A tryptophan sat at one end of this site, on a helix it shared with histidines and arginines, across from a loop carrying arginine, proline and phenylalanine. The target was a demethoxyubiquinone hydroxylase family protein from Alphaproteobacteria.

Target sequence: MEARDQRTIARILKVNHAGEHGAIRIYRAQIWVARRLYPDLLPFLTETIGHEIEHCRLFLDAMPQRQARPCRFMGFWGSGGLILGVATALMTRQGIWICTAAIEAAVHRHLDDQLHFVRDRDVQLHALIESIRGEELQHLRTAQENIVARTRWTRFLTAIISWATDVVIWLSTSGDSRKMAQDLAAARLATG

Starting 64-residue minibinder: MIKLIIWFIKFIAFIFIPQAYYLKLFGDPSSKESDWEKYQKYTKFYDEKGDKLSDEFLEIIKEQ

The predicted pose of the binder on its target:
Amino acid sequence: MEARDQRTIARILKVNHAGEHGAIRIYRAQIWVARRLYPDLLPFLTETIGHEIEHCRLFLDAMPQRQARPCRFMGFWGSGGLILGVATALMTRQGIWICTAAIEAAVHRHLDDQLHFVRDRDVQLHALIESIRGEELQHLRTAQENIVARTRWTRFLTAIISWATDVVIWLSTSGDSRKMAQDLAAARLATG
Amino acid sequence: MIKLIIWFIKFIAFIFIPQAYYLKLFGDPSSKESDWEKYQKYTKFYDEKGDKLSDEFLEIIKEQ
Repeated sequence: MEARDQRTIARILKVNHAGEHGAIRIYRAQIWVARRLYPDLLPFLTETIGHEIEHCRLFLDAMPQRQARPCRFMGFWGSGGLILGVATALMTRQGIWICTAAIEAAVHRHLDDQLHFVRDRDVQLHALIESIRGEELQHLRTAQENIVARTRWTRFLTAIISWATDVVIWLSTSGDSRKMAQDLAAARLATG
Repeated sequence: MIKLIIWFIKFIAFIFIPQAYYLKLFGDPSSKESDWEKYQKYTKFYDEKGDKLSDEFLEIIKEQ
């Protein structure tokens, strides 16, 4: 396997671990609000954060043998997730569902691109990402089923959260995201 | 009012203090802990500080 491919795999792990950490902070903040305002959502939020914690562990444990390191700015990403989680939870229970749908959709797109690259390069990592994608799809479907209205407000909030998620993914690679994006795009065309 | 201002200053500090602790944990060359153990220490520290800050906020609002 080429040295460039090994570096891209390490970047994939760094991005995925940072993303799971951010999700954990979002859901924890939403639980803090929901236990006071929307206790009916606690079973979903509690189950979902449990999955994200396990995903975070799995990605972190996959790093040493692939010479990957966690992102240096995890505390800042976590604080951003905390703020987003509180803000969306205060936009009624619909804010929580819209936030989950937007984040999971953006994450799903990134995981899908990663699977194209990893498929012929790292069979074990491919299986891990595929398994996690399956669980993330369930979170996405649950959130989508609970969004009551498809207003301009819903689309606007979804767009902002999706854009913010993409920016965080870009920043978590410390500017190396261009090389990673080129490799993932090339892999997607090869499978096309 | 002044209690909320002090609380907000603590909140701003909370953005930076766990980040500094994270860098200490993962930058220690003498540590024999796994990355997962370091992450768990970090998340425990973050949660404890966050919970304390949250409890202080709720107490201030309750007095208002």

All structures and outcomes here were computed predictions about the interface, not measurements. The binder's first helix lay along target residues Arg69 to Ile83, and its second ran from target Leu60 past His21 to Trp32. Every swap was made in the binder, on the baseline, meaning the best design so far.

## Mutant 1

With tryptophan in place of Tyr22 and glutamate in place of Leu23, predicted binding was far poorer. Both original first-helix residues had rested against target Arg72. The mutant could not be placed reliably, so neither swap could be singled out.

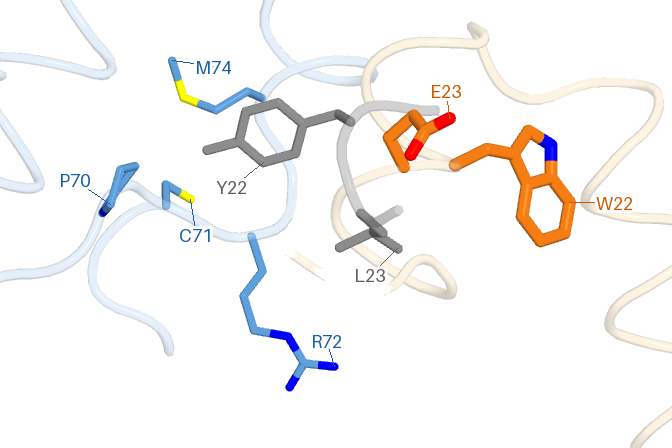
Tryptophan (orange) in place of Tyr22 (gray), overlaid on the baseline pose with the Leu23 swap, near target Pro70, Cys71, Arg72 and Met74 (blue). Only one of the repeated predictions is pictured each time, with dashes for its possible hydrogen bonds; the text counts only contacts that most of the models share.

## Mutant 2

Histidine in place of Ile15 brought a decline in predicted affinity. It hydrogen-bonded to target Ser79 and reached Ile83 but left Phe76, suggesting that the greasy contact with that ring was worth more.

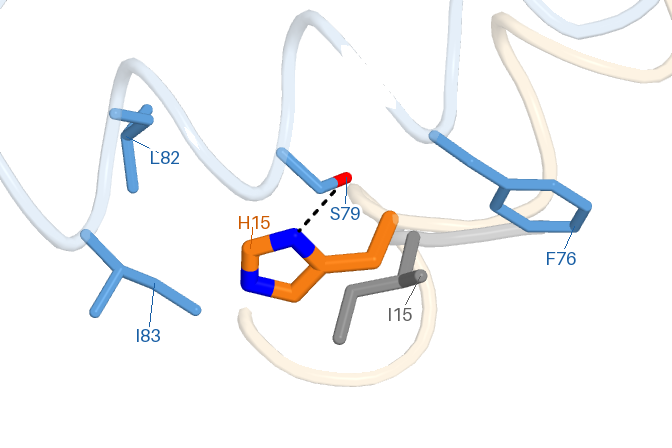
Histidine in place of Ile15, near target Phe76, Ser79 and Ile83.

## Mutant 3

The short version for leucine in place of Phe16 and tyrosine in place of Asp51: likely much worse binding. Phe16 had touched target Phe76, and Asp51 had paired with target Arg28. No dependable pose emerged to show the new contacts.

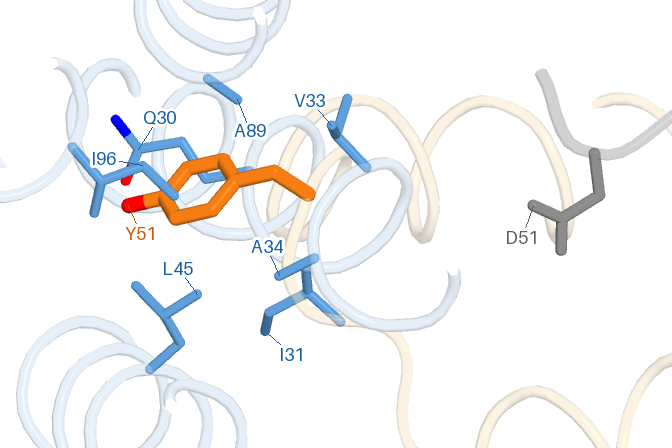
Tyrosine in place of Asp51, overlaid on the baseline pose, with target Gln30, Ile31 and Val33.

## Mutant 4

Introducing glutamine in place of Ile15 and tryptophan in place of Tyr39 sharply lowered predicted affinity. Tyr39 had nestled among target His17, His21, Cys56 and Leu60, hydrogen-bonding to His21. Tryptophan may have been too bulky there, but the pose was uncertain and Ile15 had changed too.

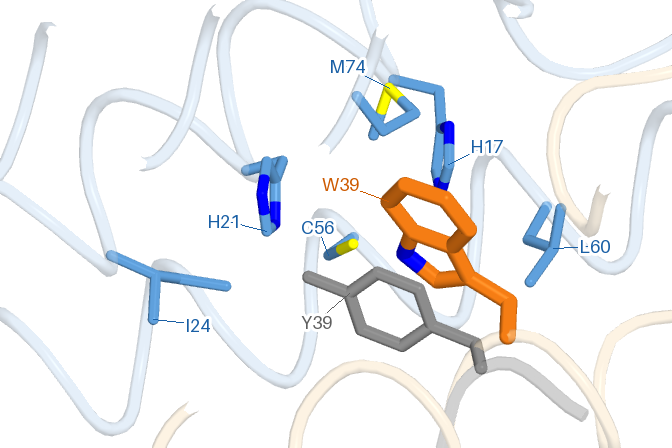
Tryptophan in place of Tyr39, overlaid on the baseline pose, near target His17, His21, Cys56 and Leu60.

## Mutant 5

The sequence containing methionine in place of Tyr46 was predicted to bind far more loosely. Methionine still met target Arg25, while binder Leu58 lost target Trp32. A flexible chain perhaps braced the second helix less well than a ring.

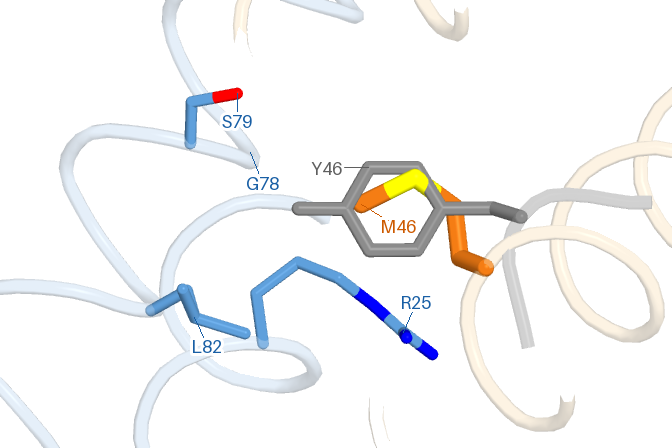
Methionine in place of Tyr46, near target Arg25, Ser79 and Leu82.

## Mutant 6

Given tryptophan in place of Asp51, the binder was expected to hold much less tightly. The new ring lay against target Arg28 and Trp32, but this apparently could not repay the lost salt bridge to Arg28.

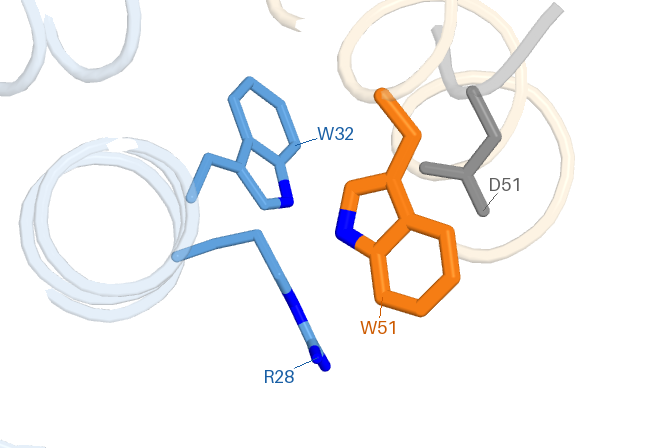
Tryptophan in place of Asp51, near target Arg28 and Trp32.

## Mutant 7

With glutamate in place of Asp55, predicted binding was better, and this became the baseline. Neither residue made lasting contact with the target, so contacts did not explain the gain. Glutamate's greater preference for helices may have helped.

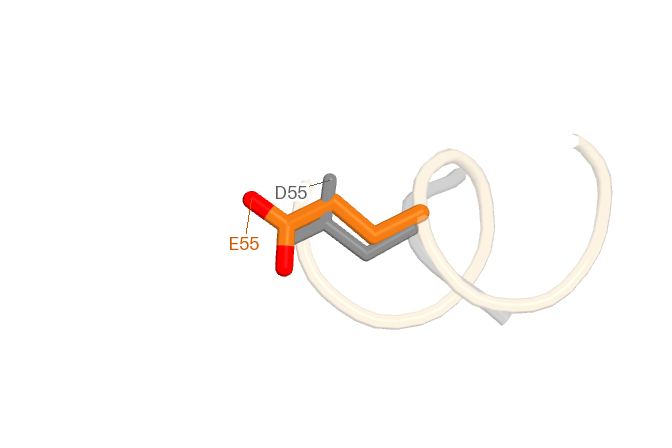
Glutamate in place of Asp55, with no target residue close enough to draw.

## Mutant 8

Methionine in place of Phe16 and glutamine in place of Trp36 brought a steep decline in predicted affinity. Methionine kept target Phe76, while glutamine bonded to the backbone of target Leu60 but abandoned Arg57. Binder Ile15 and Leu23 also lost packing, so the damage may have been spread out.

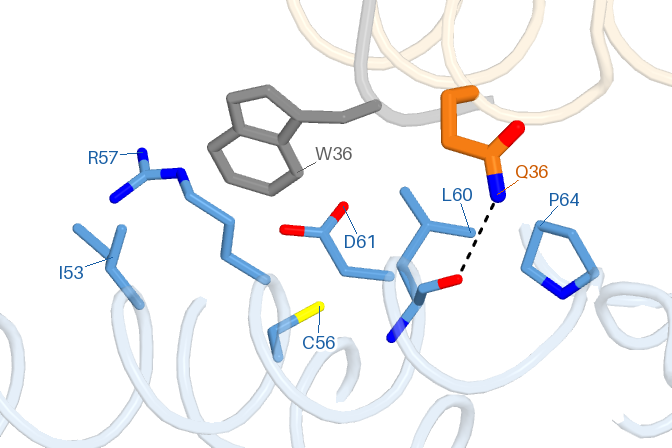
Glutamine in place of Trp36, near target Arg57 and Leu60.

## Mutant 9

The short version for valine in place of both Leu23 and Leu58: likely far worse binding. Val23 no longer reached target Arg72, and Val58 traded target Trp32 for Arg36. Valine's shorter reach and poorer fit in helices could both have mattered.

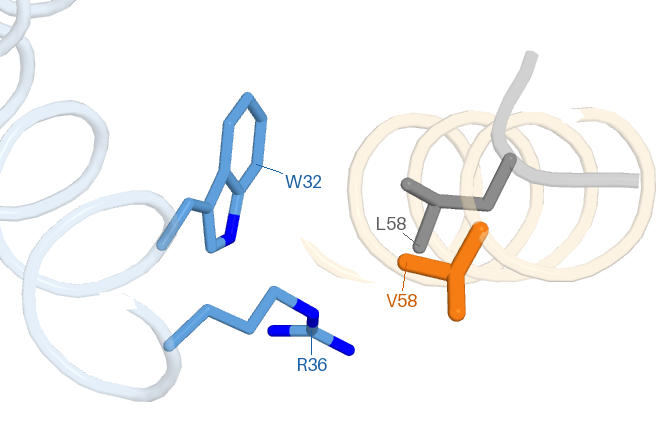
Valine in place of Leu58, near target Trp32 and Arg36.

## Mutant 10

Introducing leucine in place of Phe16 and tyrosine in place of Asp35 kept predicted affinity about level, and the baseline stayed. Leucine still touched target Phe76. Tyrosine exchanged a salt bridge with target Arg69 for wider packing on Met63, Pro64 and Pro70, possibly an even trade.

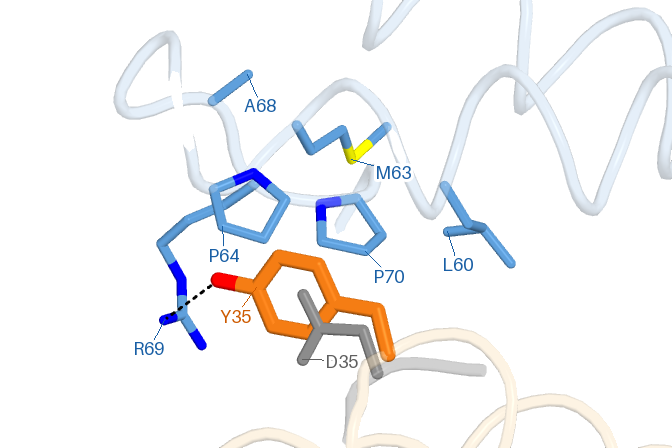
Tyrosine in place of Asp35, near target Leu60, Pro64, Arg69 and Pro70.

## Mutant 11

The sequence containing valine in place of Phe14 was modelled as binding more loosely. Phe14 had only grazed target Leu82, and valine held no contact. The cost may have been indirect, since binder Gln19 shifted from target Phe76 to the Met74 backbone.

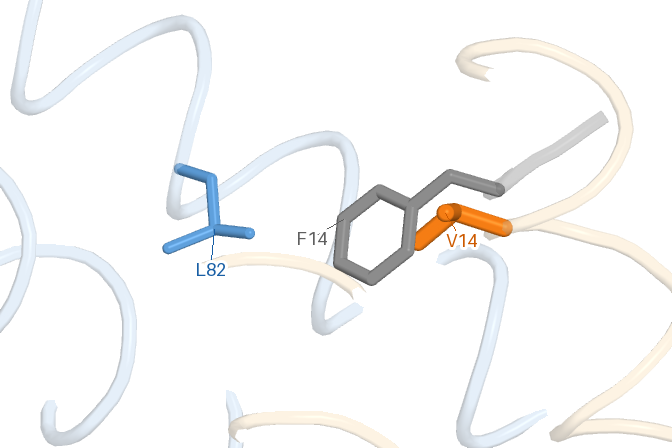
Valine in place of Phe14, near target Leu82.

## Mutant 12

Given tryptophan in place of Leu23 and lysine in place of Tyr46, the binder was expected to hold less tightly. Trp23 bonded to the target's Arg72 backbone and touched Phe73. In this baseline Tyr46 leaned on target Arg25 and hydrogen-bonded to Ser79, whereas lysine only brushed them, perhaps repelled by the arginine.

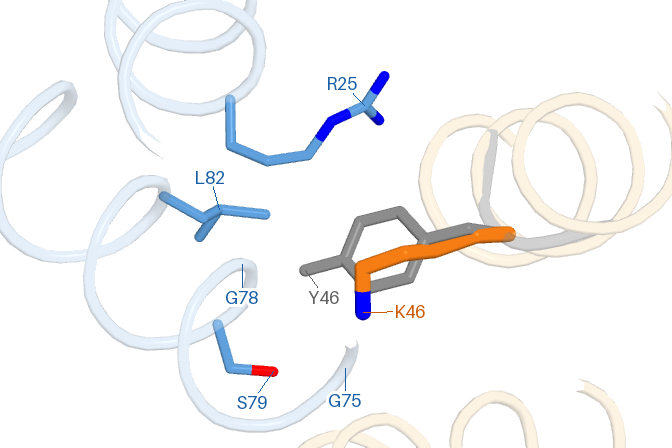
Lysine in place of Tyr46, near target Arg25, Gly75 and Ser79.

## Mutant 13

With proline in place of Asp35 and phenylalanine in place of Tyr46, predicted binding was poorer. Both still packed against the target, but the salt bridge to its Arg69 and the hydrogen bond to its Ser79 vanished, as did binder Ser54's bond to target Trp32. These polar losses plausibly added up.

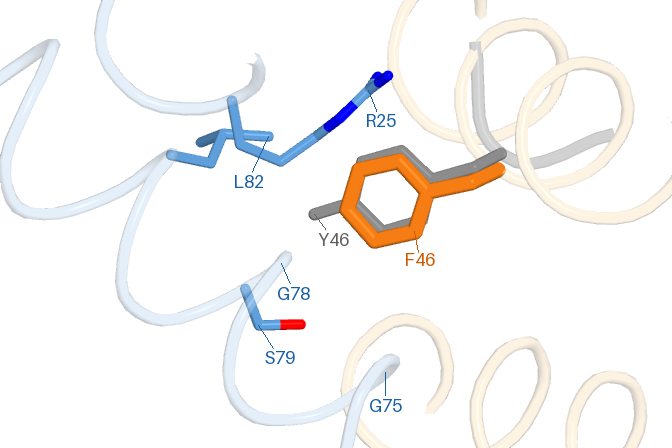
Phenylalanine in place of Tyr46, near target Arg25, Gly78, Ser79 and Leu82.

## Mutant 14

Aspartate in place of Phe14 and tyrosine in place of Phe26 brought a large decline in predicted affinity. Tyr26 preserved the contacts with target Arg69 and Pro70, and Asp14 made none, so contacts explained little. A charge in a hydrophobic stretch of the first helix may have been costly.

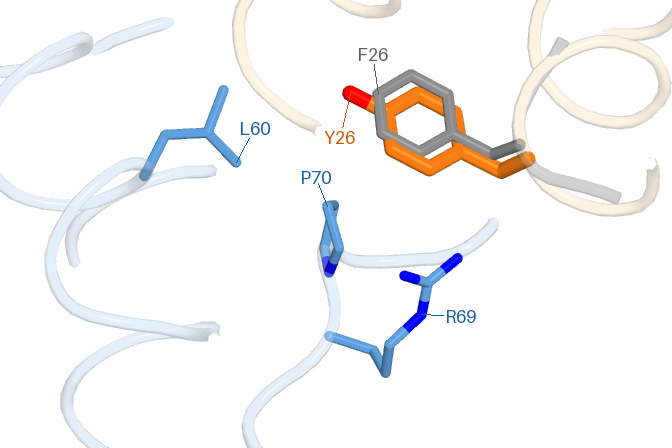
Tyrosine in place of Phe26, near target Leu60, Arg69 and Pro70.

## Mutant 15

The short version for glutamate in place of Leu23 and tyrosine in place of Trp36: likely worse binding. Despite its opposite charge, glutamate lost touch with target Arg72. Tyrosine kept target Leu60 but not Arg57, and binder Phe26 lost its backbone bond to target Arg69.

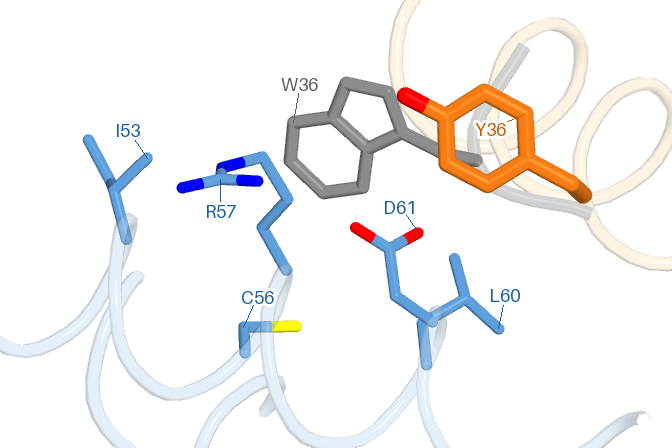
Tyrosine in place of Trp36, near target Arg57 and Leu60.

## Mutant 16

Introducing tyrosine in place of Phe16 and tryptophan in place of Tyr22 raised predicted affinity, and both joined the baseline. Tyr16 stayed on target Phe76. Trp22 kept the backbone bond to target Cys71 and extended to His17 and Pro70. That broader coverage may have helped, though neither swap was tested alone. In hindsight, mutant 1 probably suffered from Glu23 or from that pairing.

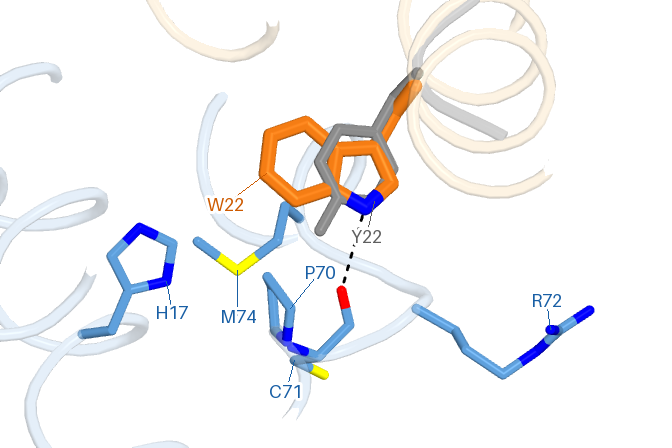
Tryptophan in place of Tyr22, near target His17, Pro70, Cys71, Arg72 and Met74.

## Mutant 17

The sequence containing serine in place of Pro18 and isoleucine in place of Gly50 was predicted to bind more tightly, and both were kept. Neither original residue had steadily touched the target. Serine now skimmed target Gly75 and Ser79, while Ile50 and binder Phe11 met target Leu82. Covering that leucine could have helped, as could removing two residues that disfavor helices.

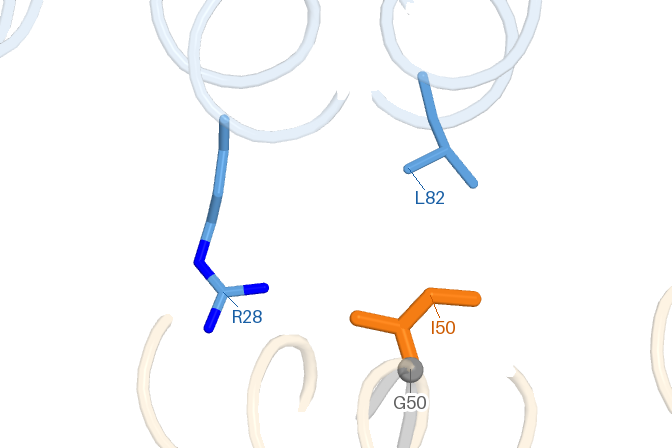
Isoleucine in place of Gly50, near target Arg28 and Leu82.

## Mutant 18

Given threonine in place of Tyr39 and asparagine in place of Tyr46, the binder was expected to hold far less tightly. The tyrosines had combined ring packing with hydrogen bonds to target His21 and Ser79. Short polar side chains probably could not do both, though there was no trustworthy pose to check.

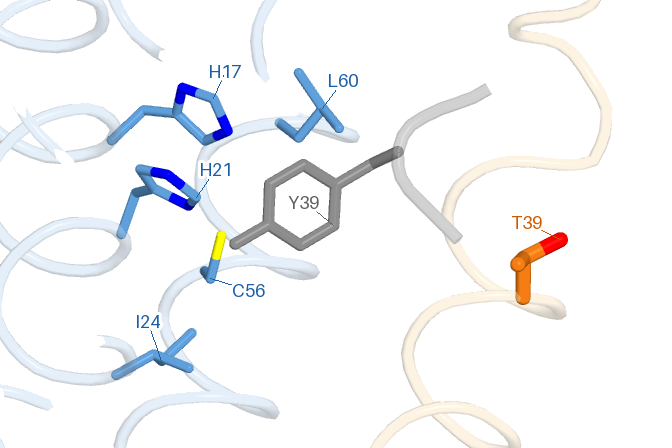
Threonine in place of Tyr39, overlaid on the baseline pose, near target His21, Cys56 and Leu60.

## What the predictions favored

The best design was mutant 17, carrying Tyr16, Ser18, Trp22, Ile50 and Glu55. It had a confidently modelled interface and far better predicted binding than the start.

Final sequence: MIKLIIWFIKFIAFIYISQAYWLKLFGDPSSKESDWEKYQKYTKFYDEKIDKLSEEFLEIIKEQ

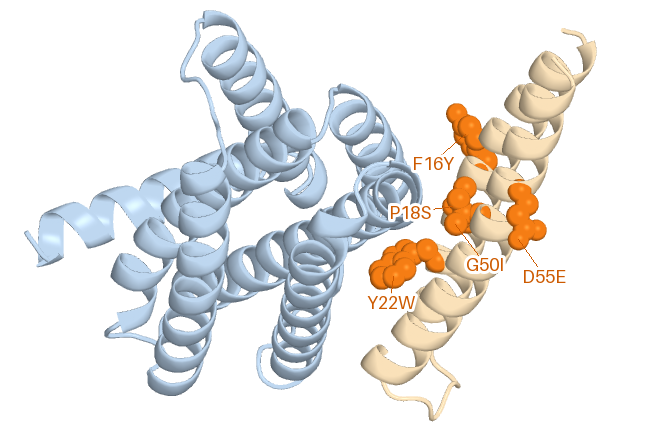
The final complex, with the target pale blue, the binder pale orange and the changed side chains as orange spheres.

On the binder's first helix, the predictions favored large side chains against the target loop (Trp22, Leu23 and Phe26), with Gln19 hydrogen-bonding to the target backbone. Binder Phe11, Ile15 and Tyr16, joined by Ile50 from the second helix, covered the target's hydrophobic Phe76, Leu82 and Ile83.

On the second helix, they favored tyrosines at 39 and 46 and acids at 47 and 51 facing target Arg25 and Arg28, although position 47 was never varied. Binder Trp36 and Leu58 held the two ends, against target Arg57 and Trp32.

They argued against trading the Asp51 salt bridge for bulk, replacing Tyr46, making position 15 polar or shrinking Phe14. Less certainly, since the swaps came in pairs, they also disfavored valine or glutamate at 23 and smaller side chains at 36 and 58.